Tuning a minibinder against a ribonuclease P protein

The target is the ribonuclease P protein component from Verrucomicrobiota.

Target sequence: MQKRLRFSKSRRLTLDLEFQRVRTEGSSVRGETLTLGVLKNAEPNAAARAGFITSRRVGSAVVRNRTRRRLREIFRKHQHKISGGVWIVTIATVGAARVTFPALEDEWLRLAERASILAL

Starting binder sequence: MSRKEEVLAKLRFLRSVYEGNPDFKELLEEQGVSIDAMIRLVEAAPDSDERTIQSGFNFFNFFFNVYLAIKANQ

Folding the sequences together gives this model.
Amino acid sequence: MQKRLRFSKSRRLTLDLEFQRVRTEGSSVRGETLTLGVLKNAEPNAAARAGFITSRRVGSAVVRNRTRRRLREIFRKHQHKISGGVWIVTIATVGAARVTFPALEDEWLRLAERASILAL
Amino acid sequence: MSRKEEVLAKLRFLRSVYEGNPDFKELLEEQGVSIDAMIRLVEAAPDSDERTIQSGFNFFNFFFNVYLAIKANQ
Repeated sequence: MQKRLRFSKSRRLTLDLEFQRVRTEGSSVRGETLTLGVLKNAEPNAAARAGFITSRRVGSAVVRNRTRRRLREIFRKHQHKISGGVWIVTIATVGAARVTFPALEDEWLRLAERASILAL
Repeated sequence: MSRKEEVLAKLRFLRSVYEGNPDFKELLEEQGVSIDAMIRLVEAAPDSDERTIQSGFNFFNFFFNVYLAIKANQ
């Protein structure tokens, strides 16, 4: 049974206000192709929530959708490791579509570790 | 230089790179983000409004990191 691997709608950042709070109240870490914005204690006692932004330079609508799906999958695989109460926005640039899934996953995990959001 | 003045200088620098980088500009416009609105908010805040000034700094740090990622991939 794969229930805990599902990225439910309750785990998504969907409102402009939610994204704006991460940008203005949170902190950020930069990688080669990704930037993570994180807001700790955004929702105490709740599971971590995530939003994803792809630059138009990432490519066509098909390429951008694929890139977002890869990032959602990375979050889904690792969401159990993320501290509760955190909101995370991941921004992908053109290089994100050009790397392998394992390379993208490794970059995401390194940034999450540097942002101090992994519970371990 | 006061913390408010330092943050305003950073935001004005971010605005200058916004105006000079079409890809960064398009991203911010797509997301409904206005650097000018943040500058106005921080300008209007008294020096004692540490939360608003901190929000200005966090905004700068977030979008400058986005800008650097865009530049690294050009």

All structures and outcomes here are computed predictions, and none has been checked by experiment.

Trial 1. Q: Binder Leu41, in helix 3, has no steady contact with the target. What comes of swapping leucine 41 to lysine? A: The variant ranks far better than the start and becomes the working design, the base for further swaps. Lys41 makes no steady contact either, and binder Phe59 and Asn73 stop packing against target Thr24 and Val94, respectively. The contacts do not explain the gain.

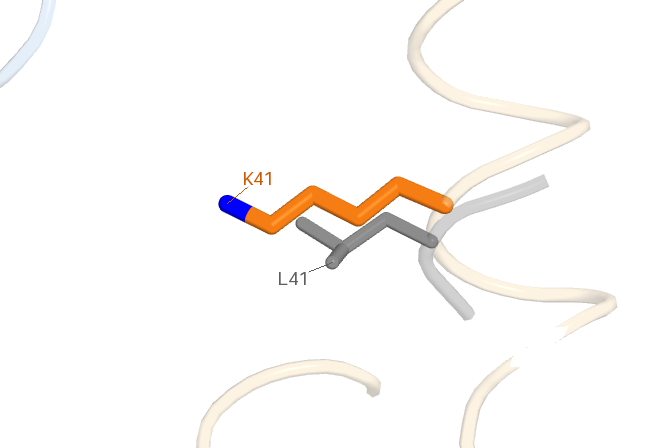
Leucine 41 to lysine, with no target residue near enough to draw; close-ups show old side chains in gray, new ones in orange and target residues in blue. Here and below, any dashes link polar atoms that lie close in one sampled model; a bond that most other predictions lack is treated as absent in the text.

Trial 2. Q: Binder Glu26 forms a salt bridge with target Arg56, Asn58 hydrogen-bonds to the backbone of target Thr24, and Ala69 rests on target Arg30. What if we swap glutamate 26 to leucine, asparagine 58 to arginine and alanine 69 to lysine? A: The result ranks far worse and is dropped. No reliable bound pose emerges. Removing an acid and adding positive charges probably suits this arginine-rich surface poorly, though no single swap can be blamed.

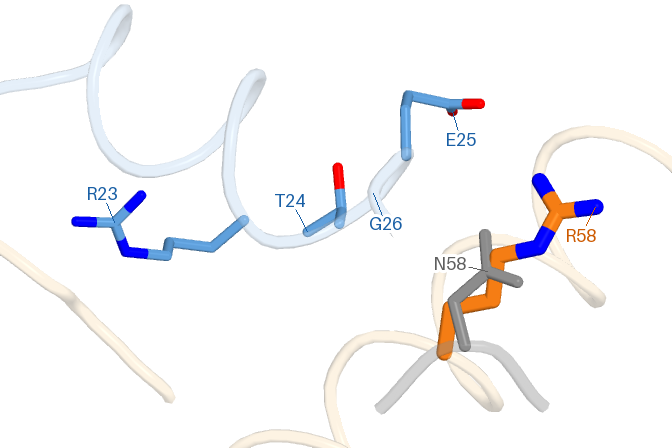
Asparagine 58 to arginine, beside target Arg23, Thr24, Glu25 and Gly26.

Trial 3. Q: In helix 2, binder Asp23 pairs with the charge of target Arg57, and Glu30 lies against target Arg56. How do aspartate 23 to serine and glutamate 30 to arginine fare? A: They are predicted to destabilize the complex greatly, so neither is kept. Ser23 trades the salt bridge for a hydrogen bond. Arg30 bonds to the backbone of target Thr54 but brings its positive charge close to target Arg56, a likely source of repulsion.

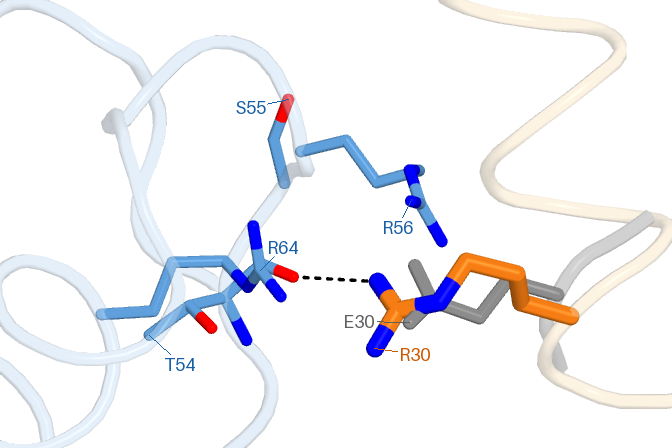
Glutamate 30 to arginine, with target Thr54, Ser55, Arg56 and Arg64.

Trial 4. Q: Binder Phe62, in helix 4, sits against target Arg23, Gly37 and Ile91. What does phenylalanine 62 to tryptophan do? A: This swap alone ranks far worse, and Phe62 stays. The binder can no longer be placed with confidence. The larger double ring may not fit where the target's helix meets its strands.

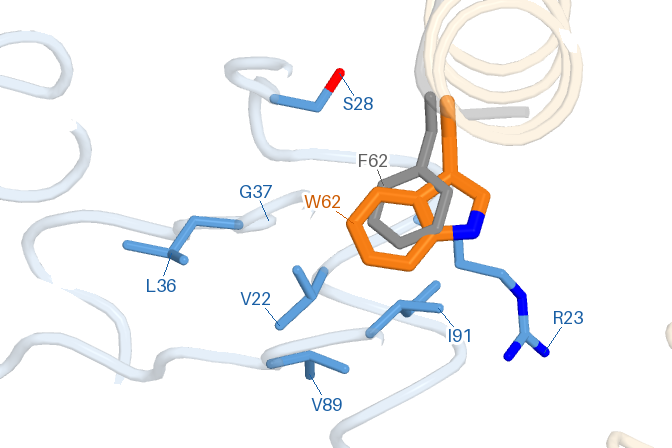
Phenylalanine 62 to tryptophan, among target residues including Val22, Arg23, Gly37 and Ile91.

Trial 5. Q: Binder Gln31 packs against target Ile53, while Ile70 only grazes target Thr93. What follows from glutamine 31 to aspartate with isoleucine 70 to valine? A: The variant is expected to be a much weaker binder and is set aside. Its pose is too uncertain to interpret. A charge beside the nonpolar target Ile53 could be costly, but the valine may also contribute.

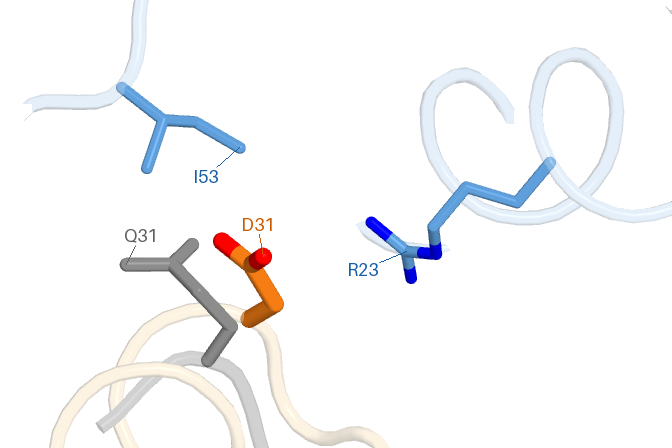
Glutamine 31 to aspartate, near target Arg23 and Ile53.

Trial 6. Q: Binder Glu30 and Gln31 lie on target Arg56 and Ile53, and binder Ser55 brushes target Thr24. How about glutamate 30 to glutamine, glutamine 31 to asparagine and serine 55 to glycine? A: The modelled interaction gets weaker, and the working design stands. Gln30 hydrogen-bonds to the target backbone at Thr54 and Arg56, and the other swapped positions keep their contacts, but binder Asn73 loses its hydrogen bond to target Thr93. The lost negative charge, or a flexible glycine within helix 4, may outweigh the new bonds.

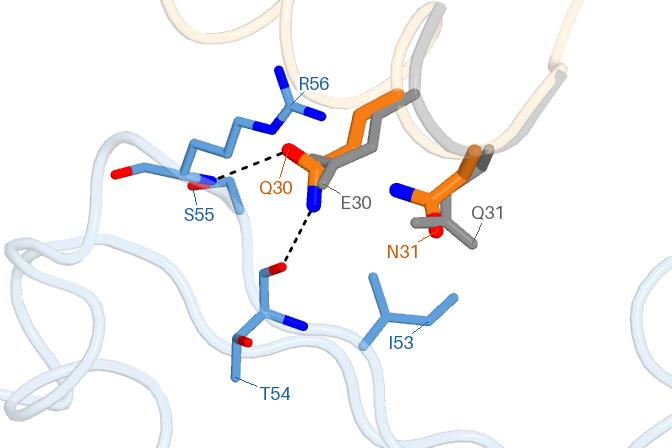
Glutamate 30 to glutamine and glutamine 31 to asparagine, along target Ile53 through Arg56.

Trial 7. Q: Binder Asp23 and Glu26 form salt bridges with target Arg57 and Arg56, and binder Asn58 bonds to the backbone of target Thr24. What happens with aspartate 23 to leucine, glutamate 26 to lysine and asparagine 58 to aspartate? A: The combination ranks far worse and is discarded. It has no dependable pose. Plausibly, Lys26 repels the target arginines, while Asp58 lacks the amide that lets asparagine donate a hydrogen bond.

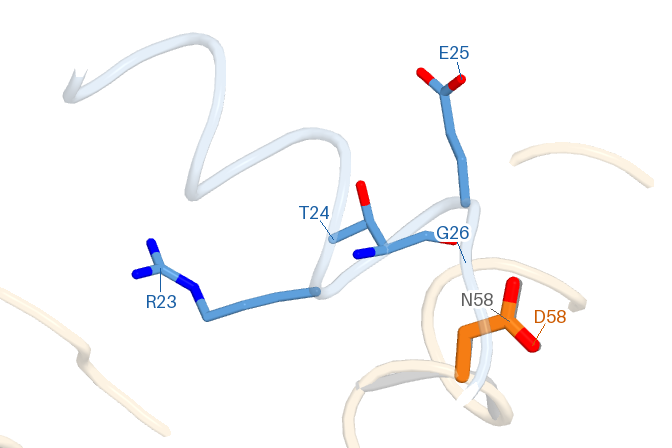
Asparagine 58 to aspartate, with the variant laid onto the earlier pose near target Arg23 through Gly26.

Trial 8. Q: Binder Asn65 hydrogen-bonds to target Ser28, and both it and binder Ala69 touch target Arg30. What is the effect of asparagine 65 to aspartate and alanine 69 to methionine? A: The pair is predicted to stabilize the complex greatly, and both join the working design. Asp65 keeps the hydrogen bond and adds a salt bridge to Arg30. Met69 spreads across target Arg30, Thr33, Leu34, Thr35, Ile91 and Thr93. Charge pairing and fuller coverage of the strands probably both help, though their shares cannot be separated.

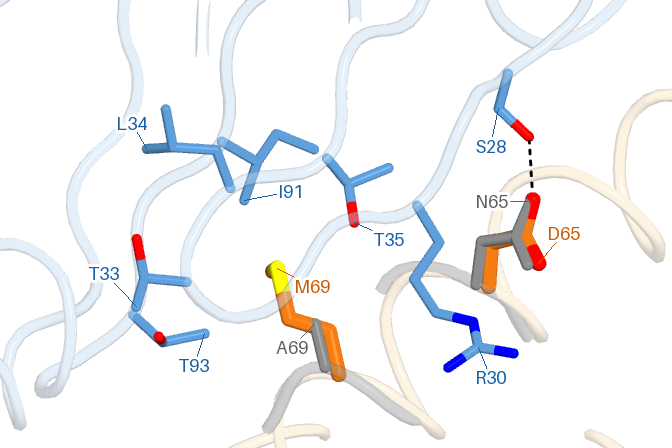
Alanine 69 to methionine and asparagine 65 to aspartate, with target residues including Ser28, Arg30, Thr35 and Ile91.

Trial 9. Q: Binder Pro22 and Ser55 make only glancing contact with target Arg57 and Thr24, respectively. Where do proline 22 to glutamate and serine 55 to alanine lead? A: The design ranks better, and both swaps carry forward. Ala55 now packs against target Thr24, while Glu22 has no steady partner. Alanine may favor the helix, and the extra acid may complement the target's positive charge from a distance.

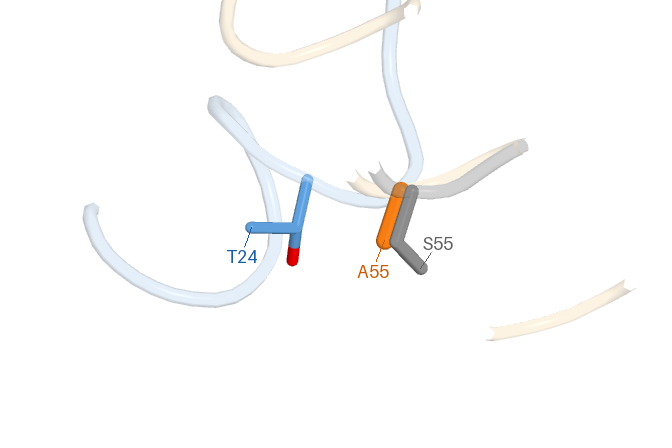
Serine 55 to alanine, next to target Thr24.

Trial 10. Q: Binder Glu30 now holds target Arg56 through a salt bridge and a backbone hydrogen bond. Binder Phe62 nestles among target Phe19, Arg23, Ser28, Gly37 and Ile91, and binder Ile70 skims target Thr93. What of glutamate 30 to aspartate, phenylalanine 62 to proline and isoleucine 70 to threonine? A: The modelled interaction gets much weaker, so the swaps are dropped. The binder adopts a different pose, with Asp30 pairing with target Arg72, Pro62 on target Trp87 and Thr70 on target Ile53. Proline removes the aromatic ring and may distort helix 4, which could undo the original fit.

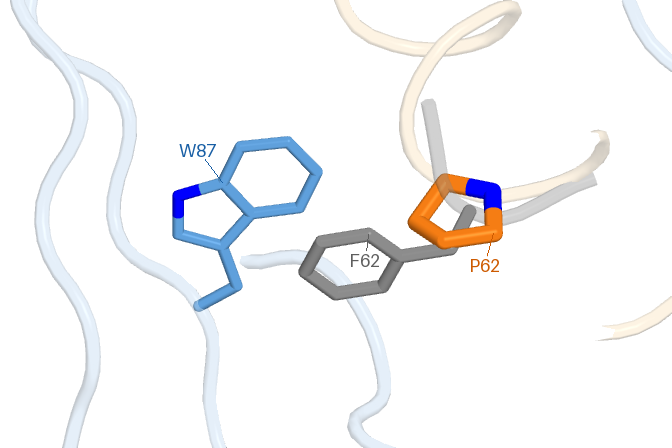
Phenylalanine 62 to proline, with the old binder laid onto the new pose beside target Trp87.

Trial 11. Q: Binder Asp23 and Glu26 both touch target Arg57, the former through a salt bridge, and binder Phe63 leans on target Phe19 and Arg23. How do aspartate 23 to alanine, glutamate 26 to aspartate and phenylalanine 63 to methionine fare? A: The variant is expected to be a stronger binder and becomes the working design. Ala23 still touches Arg57, and Asp26 takes over the salt bridge. Met63 only grazes target Arg23, while binder Phe62 gains contact with target Thr35 and Leu36. A more flexible neighbor may let that ring settle further in, though no swap is tested alone.

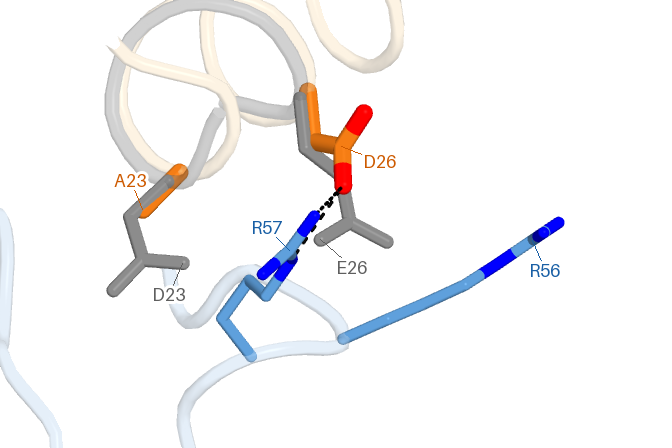
Glutamate 26 to aspartate and aspartate 23 to alanine, with target Arg56 and Arg57.

Trial 12. Q: Binder Asn73 hydrogen-bonds to target Thr93 and to the backbone of target Glu32. What does asparagine 73 to glycine do? A: The ranking is essentially unchanged, and the working design keeps Asn73. Gly73 has no steady target contact. Hydrogen bonds so near the end of the chain may bring little net benefit, perhaps because water can replace them.

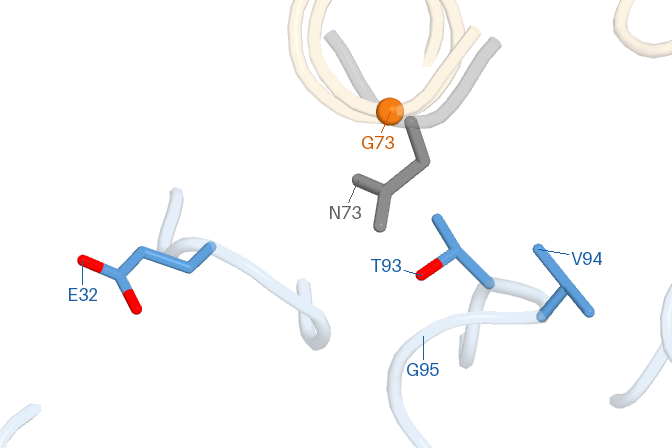
Asparagine 73 to glycine, near target Glu32, Thr93, Val94 and Gly95.

Trial 13. Q: Binder Asp26 pairs with target Arg57, the binder's loop residue Val33 covers target Phe19 and Arg23, and binder Phe59 touches that same Arg23 and shares a backbone hydrogen bond with it. What if we swap aspartate 26 to glutamate, valine 33 to glutamate and phenylalanine 59 to methionine? A: A large destabilization is predicted, and none is kept. Glu26 switches to target Arg56, Met59 preserves the old contacts, and Glu33 has no steady partner. Binder Glu30 and Gln31 lose contacts too. Since earlier working designs carried Glu26, losing valine's nonpolar packing is a plausible but unproven cause.

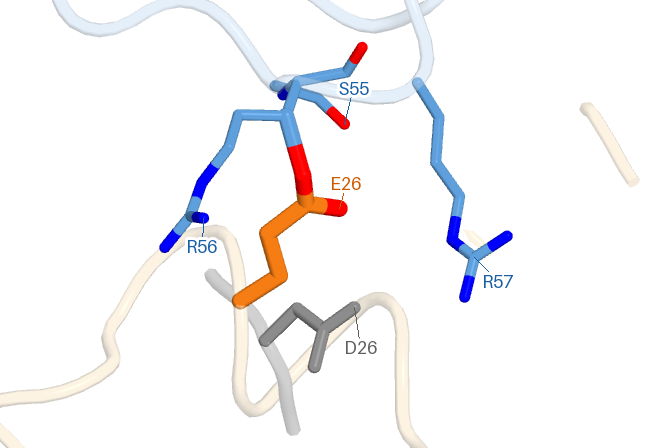
Aspartate 26 to glutamate, with target Ser55, Arg56 and Arg57.

Trial 14. Q: Binder Glu30 lies along target Ser55 and Arg56, bonding to the latter's backbone, and binder Gln31 touches target Phe19 and Ile53. What comes of glutamate 30 to tryptophan and glutamine 31 to tyrosine? A: They rank far worse, leaving the working design as it was. No trustworthy pose results. Adjacent bulky rings may crowd this part of the interface, and an acid near the target arginines is also lost.

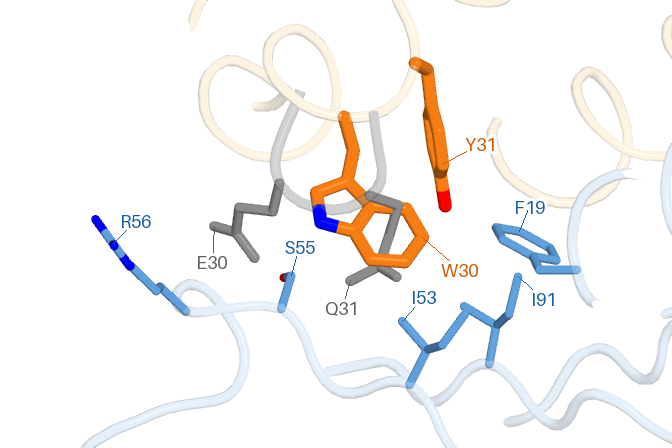
Glutamate 30 to tryptophan and glutamine 31 to tyrosine, laid onto the earlier pose near target Phe19, Ile53, Ser55, Arg56 and Ile91.

Trial 15. Q: Binder Leu27 rests on target Ser55, and Asn61 just reaches target Ser28. How about leucine 27 to phenylalanine with asparagine 61 to arginine? A: A weaker binder is expected, so both are left behind. Phe27 packs against target Ile53 and Ile91, while Arg61 still only brushes Ser28. Meanwhile binder Val33, Ala55 and Phe62 lose contact with target Phe19, Thr24 and Thr35, respectively. The new ring may gain its contacts by nudging the rest of the binder out of place.

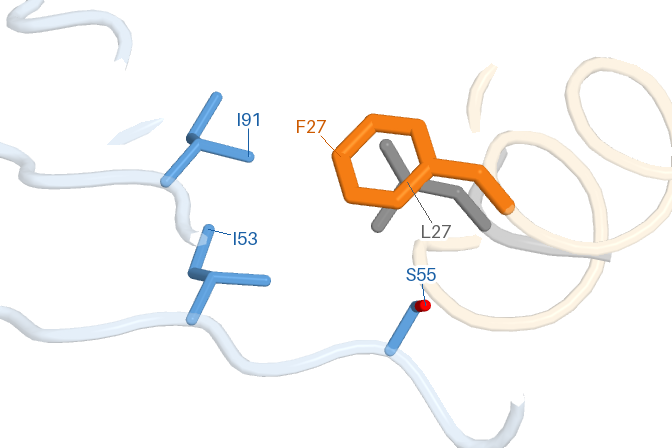
Leucine 27 to phenylalanine, with target Ile53, Ser55 and Ile91.

Trial 16. Q: Binder Glu30 bonds to the backbone of target Arg56, and Phe62 fills a pocket of target Phe19, Val22, Arg23, Ser28, Thr35, Leu36, Gly37 and Ile91. What happens with glutamate 30 to glutamine and phenylalanine 62 to tyrosine? A: The modelled interaction weakens sharply, and the pair is rejected. Tyr62 retains only target Arg23, Gly37 and Ile91, Gln30 makes only faint contacts, and binder Asp26 loses its salt bridge. The pocket may accommodate tyrosine's hydroxyl poorly, although the glutamine could share the blame.

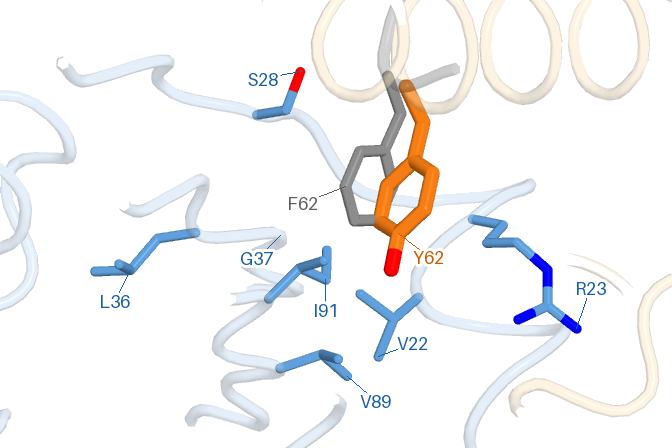
Phenylalanine 62 to tyrosine, among target residues including Val22, Arg23, Gly37 and Ile91.

Trial 17. Q: Starting again with binder Glu30 on target Ser55 and Arg56 and binder Phe62 in its pocket, what do glutamate 30 to glutamine and phenylalanine 62 to histidine do? A: This variant ranks far worse and is not adopted. Its placement on the target is uncertain. The smaller, more polar histidine probably replaces phenylalanine's packing poorly, but its effect is again mixed with the glutamine's.

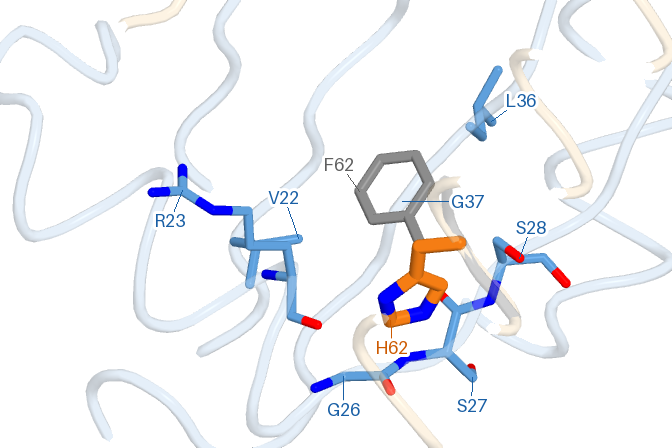
Phenylalanine 62 to histidine, laid onto the earlier pose near target residues including Val22, Arg23, Ser28 and Gly37.

Trial 18. Q: Binder Ala55 touches target Thr24, while Asp65 hydrogen-bonds to target Ser28 and pairs with target Arg30. What follows from alanine 55 to valine and aspartate 65 to glutamate? A: They are predicted to destabilize the complex, and the working design stands. Val55 still meets Thr24, and Glu65 keeps the salt bridge but loses the Ser28 bond. Binder Phe62 exchanges target Thr35 and Leu36 for Ser27, and binder Val33 leaves target Phe19. The larger side chains may shift helix 4 from its seat.

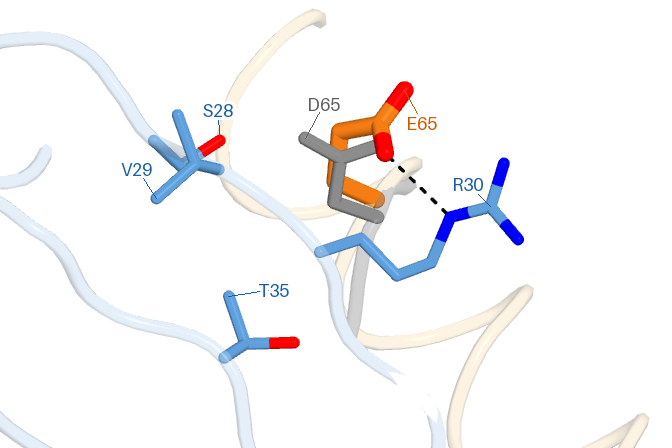
Aspartate 65 to glutamate, with target Ser28, Val29, Arg30 and Thr35.

The best design overall comes from trial 11. It carries Glu22, Ala23, Asp26, Lys41, Ala55, Met63, Asp65 and Met69, ranks far better than the start, and has a confidently predicted interface.

Final binder sequence: MSRKEEVLAKLRFLRSVYEGNEAFKDLLEEQGVSIDAMIRKVEAAPDSDERTIQAGFNFFNFMFDVYLMIKANQ

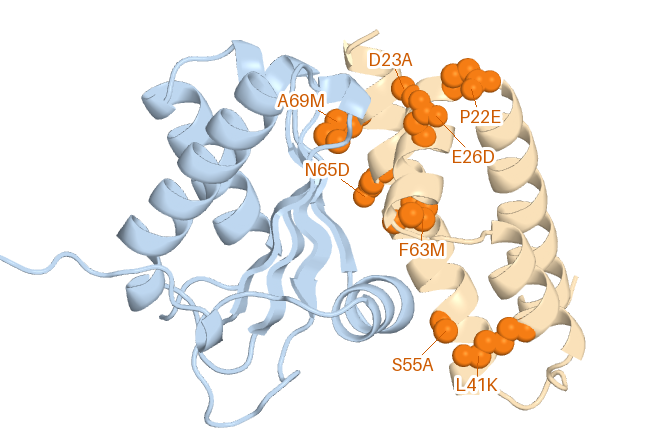
The whole final complex, with the target in pale blue, the binder in pale orange and side chains that differ from the start as orange spheres.

The predictions favor a binder whose helix 4 fits closely against the target's strands and neighboring helix. Phenylalanine at binder position 62 fills the pocket around target Gly37 and Ile91, methionine at 69 covers the strands, and aspartate at 65 engages both target Ser28 and Arg30. Alanine at 55 and asparagine at 58 meet target Thr24, while the hydrogen bonds from binder position 73 seem dispensable.

On helix 2, they favor aspartate at 26 and glutamate at 30 facing target Arg57 and Arg56, with alanine sufficient at 23 in that setting. Binder Leu27, Gln31 and the loop's Val33 supply moderately sized packing groups.

The predictions argue against positive charges facing the target's arginines, aromatic rings at binder positions 27, 30 and 31, acids at 31 and 33, and replacing Phe62. Of these warnings, only tryptophan at 62 rests on a swap made alone; the others are inferred from combinations.